Student: The target is a DUF7344 domain-containing protein from Natrinema sp. CBA1119.

Target sequence: MTNTECGRAFPMSLEDVFQAVSNSRRRRVILSVDRVENGVDANQLSIEIASRENAIDPSKMTGEQRSRVYVNLVQDHLITLDELNVARYDPRSKLVKATDTTAPLARLIREVTADCYTPVEDAGE

Starting binder: DERIFFKFIRVLRKYYSPKELRDFIYDVIENIKGESKNKELKKFVKNFPKEVKELLKEIEKEEQ

Structure prediction before any mutation:
């Protein structure tokens, strides 16, 4: 029992941590929600995620590209994050807000992804 | 990128004991056959078995 009794432990079980961060779209949601105080609209999240996944400017993205990500978010990832208490999702307003666990997870994700930078850019990569 | 899971485990050493990390990794391995909710971890363990073994050895050294 590591999630409720110890004051210095990470505020979730390892299983729940990986449920939250093992998927790239869930990682992006956590990062985006952590950056804002008032929450992020699920449609805005879908635009951000689709833009990054396809390397396309949001203004040039098709409605189909956005819609597929949006459906996946609202039917899977946002439900999952809400059940884990990682991000509060209100399906009526479509707003996604931070919880007490959002910031620790966002920090974890940022620490992990900082290693994606390499000082030598290899054209073959 | 499935290799990101190695990085998560290494960073999580700050917060969890070597025993907790080892037990979690073994549980992921056992759940390859089952209906684990974490399909990404199942894929990771399946695609990178040597690297998972190396990680387990590394963690077990820390228990000493």
């Amino acid at each position: 029992m590591t999630n409720t009794e110890c004051g210095r432990a990470f505020p979730m079980s390892l299983e729940d941590v990986f449920q939250a961060v093992s998927n790239s779209r869930r990682r992006r949601v956590i990062l985006s929600v952590d950056r804002v105080e008032n929450g992020v609209d699920a449609n805005q999240l879908s635009i951000e995620i689709a833009s990054r996944e396809n390397a396309i400017d949001p203004s040039k993205m098709t409605g189909e590209q956005r819609s597929r990500v949006y459906v996946n978010l609202v039917q899977d990832h946002l439900i999952t994050l809400d059940e884990l208490n990682v991000a509060r999702y209100d399906p009526r307003s479509k707003l996604v807000k931070a919880t007490d666990t959002t910031a620790p997870l966002a920090r974890l994700i940022r620490e992990v992804t900082a290693d994606c930078y390499t000082p030598v850019e290899d054209a073959g990569e | 990128d499935e290799r990101i899971f190695f990085k998560f485990i290494r960073v999580l050493r700050k917060y969890y004991s070597p025993k907790e990390l080892r037990d979690f990794i073994y549980d992921v391995i056992e759940n390859i056959k089952g209906e684990s909710k974490n399909k990404e971890l199942k894929k990771f363990v399946k695609n990178f078995p040597k690297e998972v073994k190396e990680l387990l050895k590394e963690i077990e050294k820390e228990e000493q």

All structures and binding outcomes here are computed, not measured.

What happens with p.Tyr16Met?

Tutor: The binder's Tyr16, in a loop, rests against target Phe10 and Leu14 and hydrogen-bonds to the backbone of target Met12. The variant comes out far behind the starting sequence in the prediction. Methionine keeps only Leu14, and the binder's Leu12, Tyr15 and Leu21 also lose contacts. The ring and hydroxyl probably anchor this end of the interface.

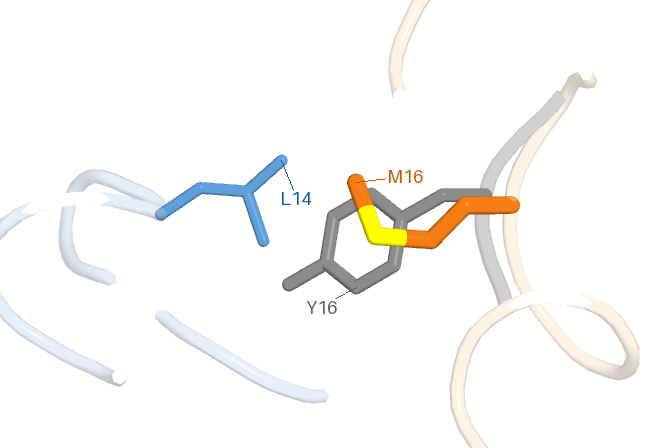
The p.Tyr16Met site near target Leu14, with the old binder laid onto the new pose, the old side chain gray, the new one orange and the target blue. Only one of the repeated predictions is pictured each time, with dashes for its possible hydrogen bonds; only those that persist from model to model count as bonds in the text.

Student: What about p.Arg10Tyr/p.Glu30Lys?

Tutor: Neither binder residue, in helices 1 and 2 respectively, has a lasting target contact. The prediction puts this variant about level with the parent sequence, the best so far, which stays. The new side chains also remain off the target. Binder Asn38 gains contact with target Phe18, while binder Glu40 loses target Asn23 and Arg26.

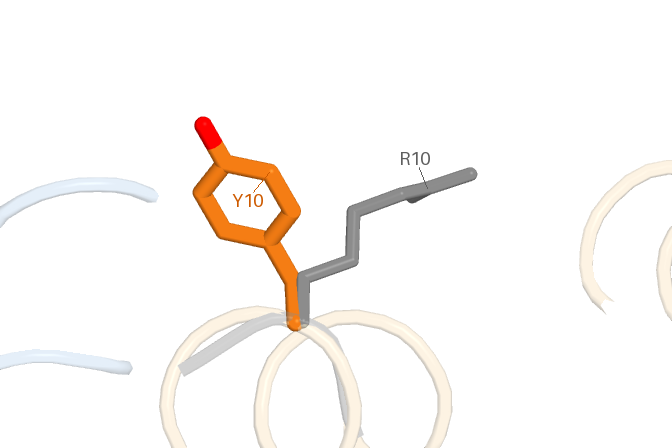
The p.Arg10Tyr site, with no target residue close enough to draw.

Student: And p.Phe24Ala?

Tutor: Phe24, in binder helix 2, covers target Leu14, Glu15 and Phe18. Alanine comes out behind in the prediction. It reaches only Leu14, and binder Asn38 loses its hydrogen bonds to the target. A methyl group is probably too small to cover this largely hydrophobic patch.

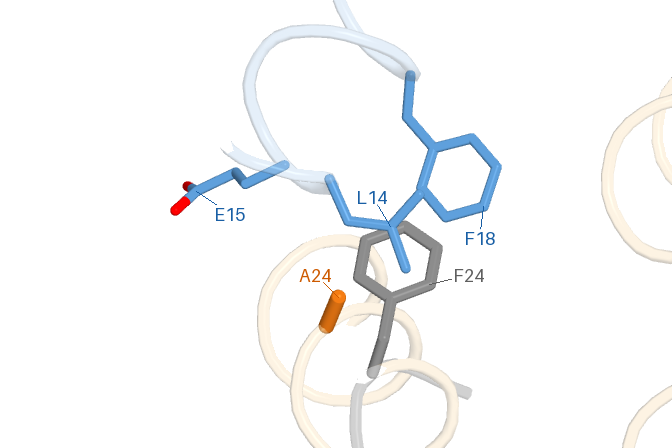
The p.Phe24Ala site with target Leu14, Glu15 and Phe18.

Student: How does p.Glu2Ser/p.Phe8Ile fare?

Tutor: Both edits are in helix 1, where Glu2 has no stable target contact and Phe8 nestles among target Phe18, Val21, Arg27, Leu108, Ile109 and Val112. In the prediction, the pair falls behind. Ser2 stays off the target, and Ile8 retains just Phe18, Val21 and Val112. Poorer filling of the pocket is the likely cause, though this variant doesn't separate the edits.

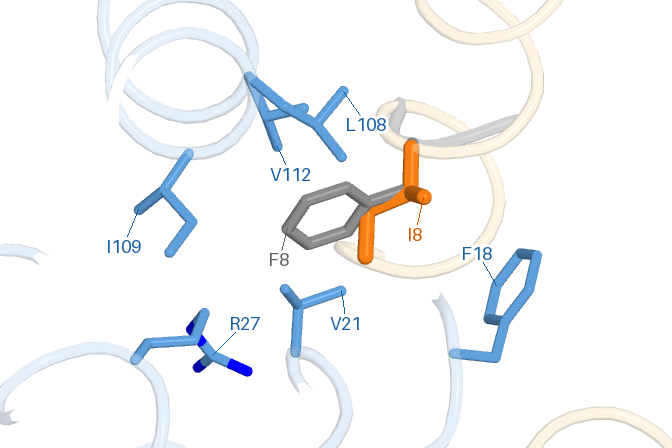
The p.Phe8Ile site with target Phe18, Val21, Arg27, Leu108, Ile109 and Val112.

Student: What does p.Phe5Lys do?

Tutor: Phe5, in binder helix 1, lies against target Ser22. The lysine variant ends up behind in the prediction. It still touches Ser22, but binder Asn38 and Glu40 lose their hydrogen bonds to that serine, and Asn38 loses its bond to the backbone of target Phe18. The charged side chain may unsettle this polar network.

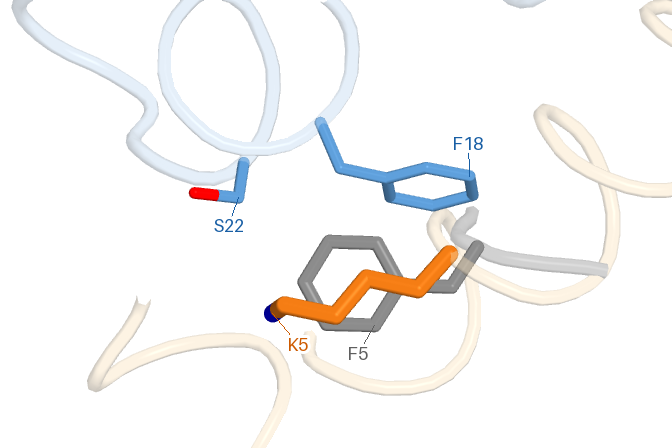
The p.Phe5Lys site with target Phe18 and Ser22.

Student: What about p.Leu12Tyr/p.Glu40Arg?

Tutor: Leu12, in binder helix 1, contacts target Val17, Phe18 and Leu108. Glu40, in binder helix 3, hydrogen-bonds to target Ser22 and Asn23 and forms a salt bridge with target Arg26. This variant comes out far behind, and the prediction cannot place it reliably on the target. Tyrosine might crowd the hydrophobic site and arginine might repel Arg26, but there are no dependable contacts to check.

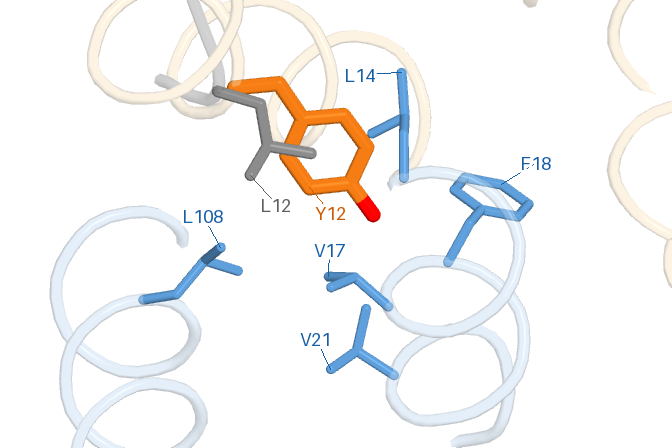
The p.Leu12Tyr site with target Leu14, Val17, Phe18, Val21 and Leu108.

Student: And p.Lys7Glu/p.Lys14Glu?

Tutor: In binder helix 1, Lys7 touches target Val112 and Lys14 makes a salt bridge with target Glu111. The predicted result is roughly a tie, so the parent sequence stays. Glu7 keeps Val112 but sits near the like charge of target Asp115, and Glu14 loses the bridge. These charges seem to matter little.

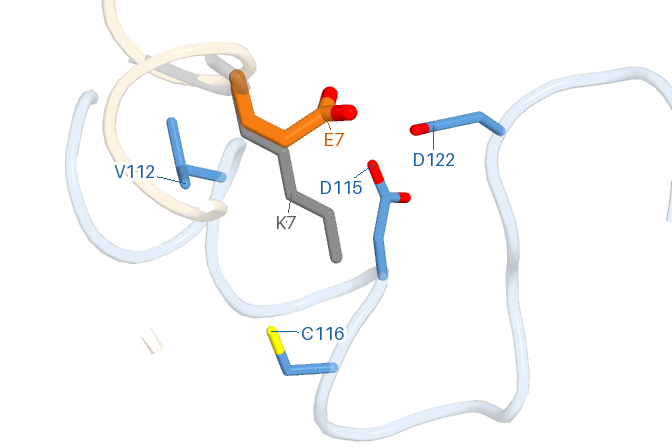
The p.Lys7Glu site with target Val112, Asp115, Cys116 and Asp122.

Student: How does p.Ile32Ala fare?

Tutor: Ile32, in binder helix 2, makes no lasting contact with the target. Alanine comes out ahead in the prediction, and the edit joins the parent sequence. Ala32 is also off the interface, and binder Leu12 loses target Val17. The contacts don't explain the gain.

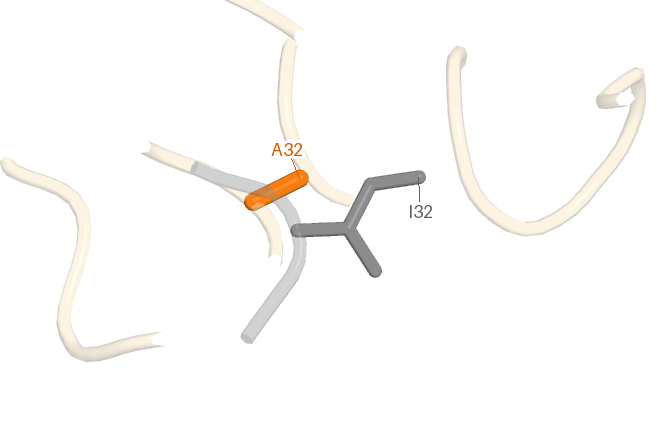
The p.Ile32Ala site, with no target residue near enough to show.

Student: What does p.Phe8Ile do on this new parent sequence?

Tutor: Binder Phe8 still fills its pocket between the target's helices. The prediction leaves the variant far behind. Isoleucine again loses target Arg27, Leu108 and Ile109, and binder Asn38 loses its bond to target Ser22. With the edit isolated, the likely lesson is that a short, branched side chain cannot span the pocket as the ring does.

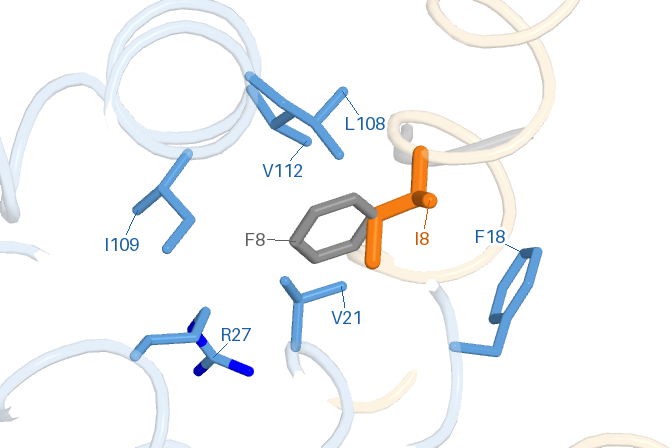
The p.Phe8Ile site among target Phe18, Val21, Arg27, Leu108, Ile109 and Val112.

Student: And p.Phe8Ile/p.Glu40Ala?

Tutor: These replace the same binder ring and the glutamate that engages target Ser22, Asn23 and Arg26. Together they land far behind in the prediction. Ile8 holds only target Phe18 and Val112, Ala40 just grazes Ser22, and binder Asn38 loses hydrogen bonds. Since p.Phe8Ile is already costly alone, the alanine's share is unclear.

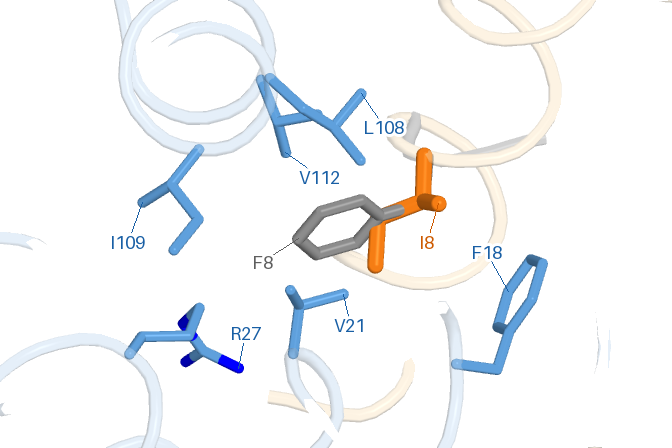
Target Phe18, Val21, Arg27, Leu108, Ile109 and Val112 around p.Phe8Ile.

Student: What happens with p.Glu40Met?

Tutor: Binder Glu40 offers its carboxylate to target Ser22, Asn23 and Arg26. Methionine comes out far behind in the prediction. It finds no lasting target contact, and binder Phe5 slips off Ser22. An uncharged, greasy side chain presumably cannot satisfy this polar patch.

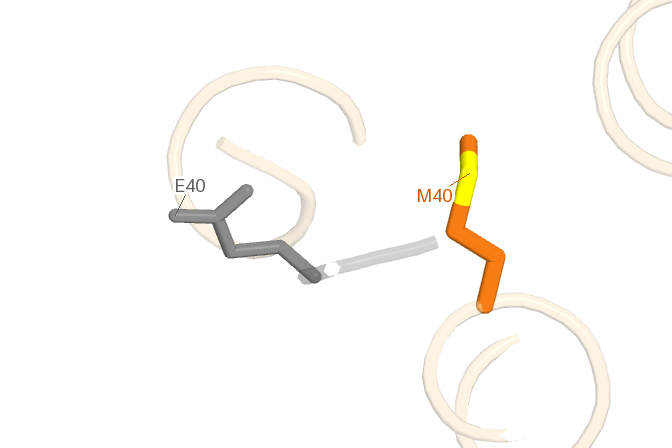
The p.Glu40Met site, with the old binder laid onto the new pose and no target residue close enough to draw.

Student: What about p.Leu12Phe/p.Lys37Asp?

Tutor: Binder Leu12 now touches target Phe18 and Leu108, while Lys37, in a binder loop, brushes target Gln19. The prediction puts the pair far behind. Phe12 meets target Leu14, Val17 and Phe18 but loses Leu108, and Asp37 has no stable partner. Binder Phe8 loses target Phe18, and binder Tyr16 loses target Phe10. The larger ring may displace its neighbours, although the aspartate could contribute.

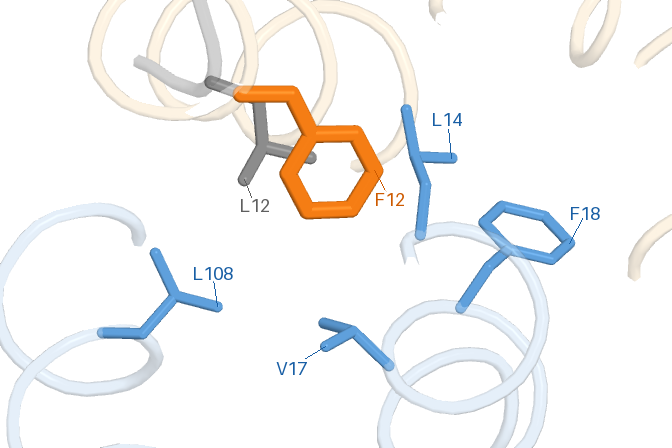
The p.Leu12Phe site with target Leu14, Val17, Phe18 and Leu108.

Student: How does p.Ile9Val/p.Leu41Ser fare?

Tutor: The binder's Ile9, in helix 1, and Leu41, in helix 3, both lean on target Phe18. This variant trails far behind in the prediction. Val9 keeps that contact, while Ser41 loses it. Less hydrophobic cover for Phe18 is a plausible cause, but neither edit is isolated.

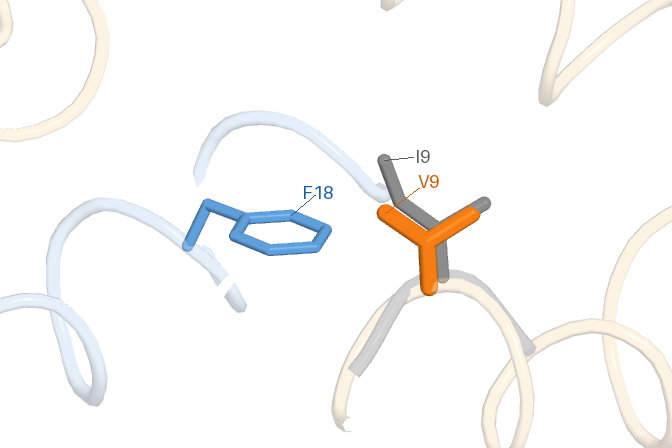
The p.Ile9Val site with target Phe18.

Student: And p.Glu40Ala alone?

Tutor: Binder Glu40 has its usual bonds to target Ser22, Asn23 and Arg26. Alanine comes out behind in the prediction, by less than methionine. Only a faint touch on Ser22 remains. Both replacements give up the polar bonds, and alanine may simply be easier to accommodate.

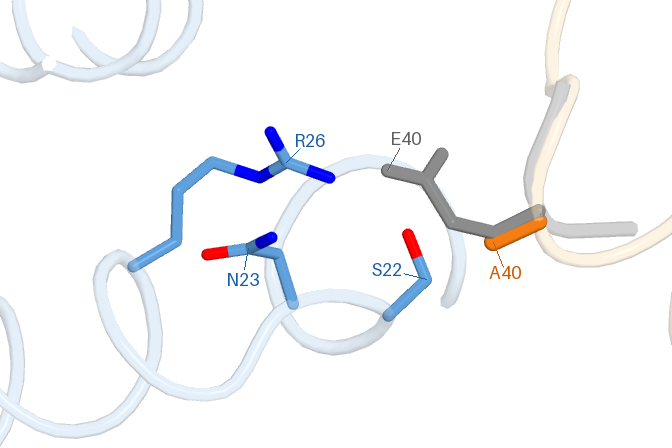
The p.Glu40Ala site with target Ser22, Asn23 and Arg26.

Student: What does p.Phe5Gln/p.Glu62Leu do?

Tutor: In the parent sequence, Phe5 touches target Phe18 and Ser22, and Glu62, in binder helix 4, has no lasting target contact. The pair comes out ahead in the prediction, and both edits are carried forward. Gln5 lies against Ser22 and hydrogen-bonds to its backbone, while Leu62 stays off the target. A neutral amide may add to the network that lysine seems to disturb, though the gain can't be assigned to either edit alone.

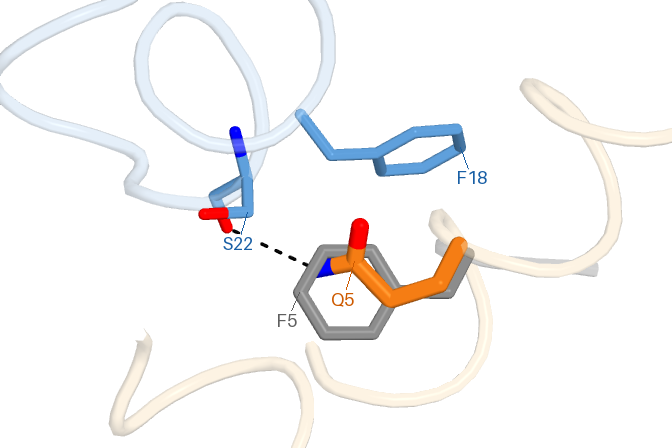
The p.Phe5Gln site with target Phe18 and Ser22.

Student: What about p.Glu20Gln/p.Glu40Ala?

Tutor: Glu20, in binder helix 2, skims target Arg8 and Leu14, and binder Glu40 still engages target Ser22, Asn23 and Arg26. In the prediction, the variant falls far behind. Gln20 skims only Leu14, and Ala40 touches Ser22 without the polar bonds. Their loss probably hurts again, and removing a negative charge near Arg8 might add to the cost.

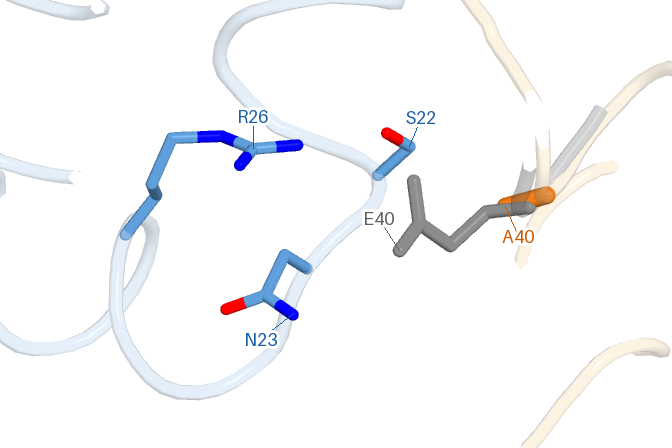
Target Ser22, Asn23 and Arg26 beside p.Glu40Ala.

Student: And p.Tyr16Met on the current parent sequence?

Tutor: Binder Tyr16 still contacts target Phe10, Leu14 and the Met12 backbone. The variant comes out far behind in the prediction. Its placement is too uncertain to read contacts from, but the result fits an anchoring role for tyrosine.

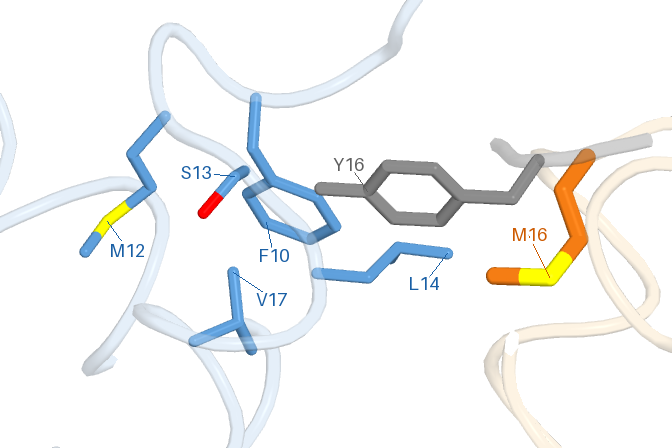
The p.Tyr16Met site with target Phe10, Met12, Ser13, Leu14 and Val17.

Student: Which design is best overall?

Tutor: The one carrying p.Phe5Gln/p.Ile32Ala/p.Glu62Leu. It comes out far ahead of the starting sequence in the prediction, with a confidently modelled interface.

Final binder: DERIQFKFIRVLRKYYSPKELRDFIYDVIENAKGESKNKELKKFVKNFPKEVKELLKEIEKLEQ

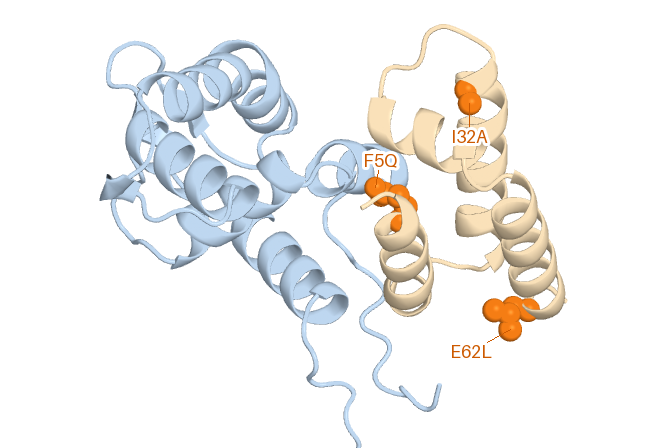
The whole final complex, with the target pale blue, the binder pale orange and side chains that differ from the start as orange spheres.

Student: What does this target want from a binder?

Tutor: The predictions favor a closely fitted hydrophobic face over target Leu14, Phe18, Leu108 and Val112. The clearest needs are the binder's aromatic residues: Phe8 to span the pocket, Phe24 to cover target Leu14 and Phe18, and Tyr16 to meet target Phe10 and the Met12 backbone. The binder's aliphatic Ile9, Leu12 and Leu41 look worth keeping, though that evidence comes from paired edits.

Beside that face, the predictions favor polar partners for target Ser22, Asn23 and Arg26, supplied by the binder's Glu40, Asn38 and probably Gln5. Glutamate beats the replacements tried at position 40, although one variant loses its salt bridge without falling behind. Binder Ala32 is favored for reasons the contacts don't reveal, and the charges at binder positions 7 and 14 appear flexible.

The predictions argue against swapping the rings at binder positions 8, 16 and 24 for smaller side chains, removing the carboxylate at 40, or putting lysine at 5. Less certainly, they also disfavor a bulky ring at 12 and a small polar residue at 41.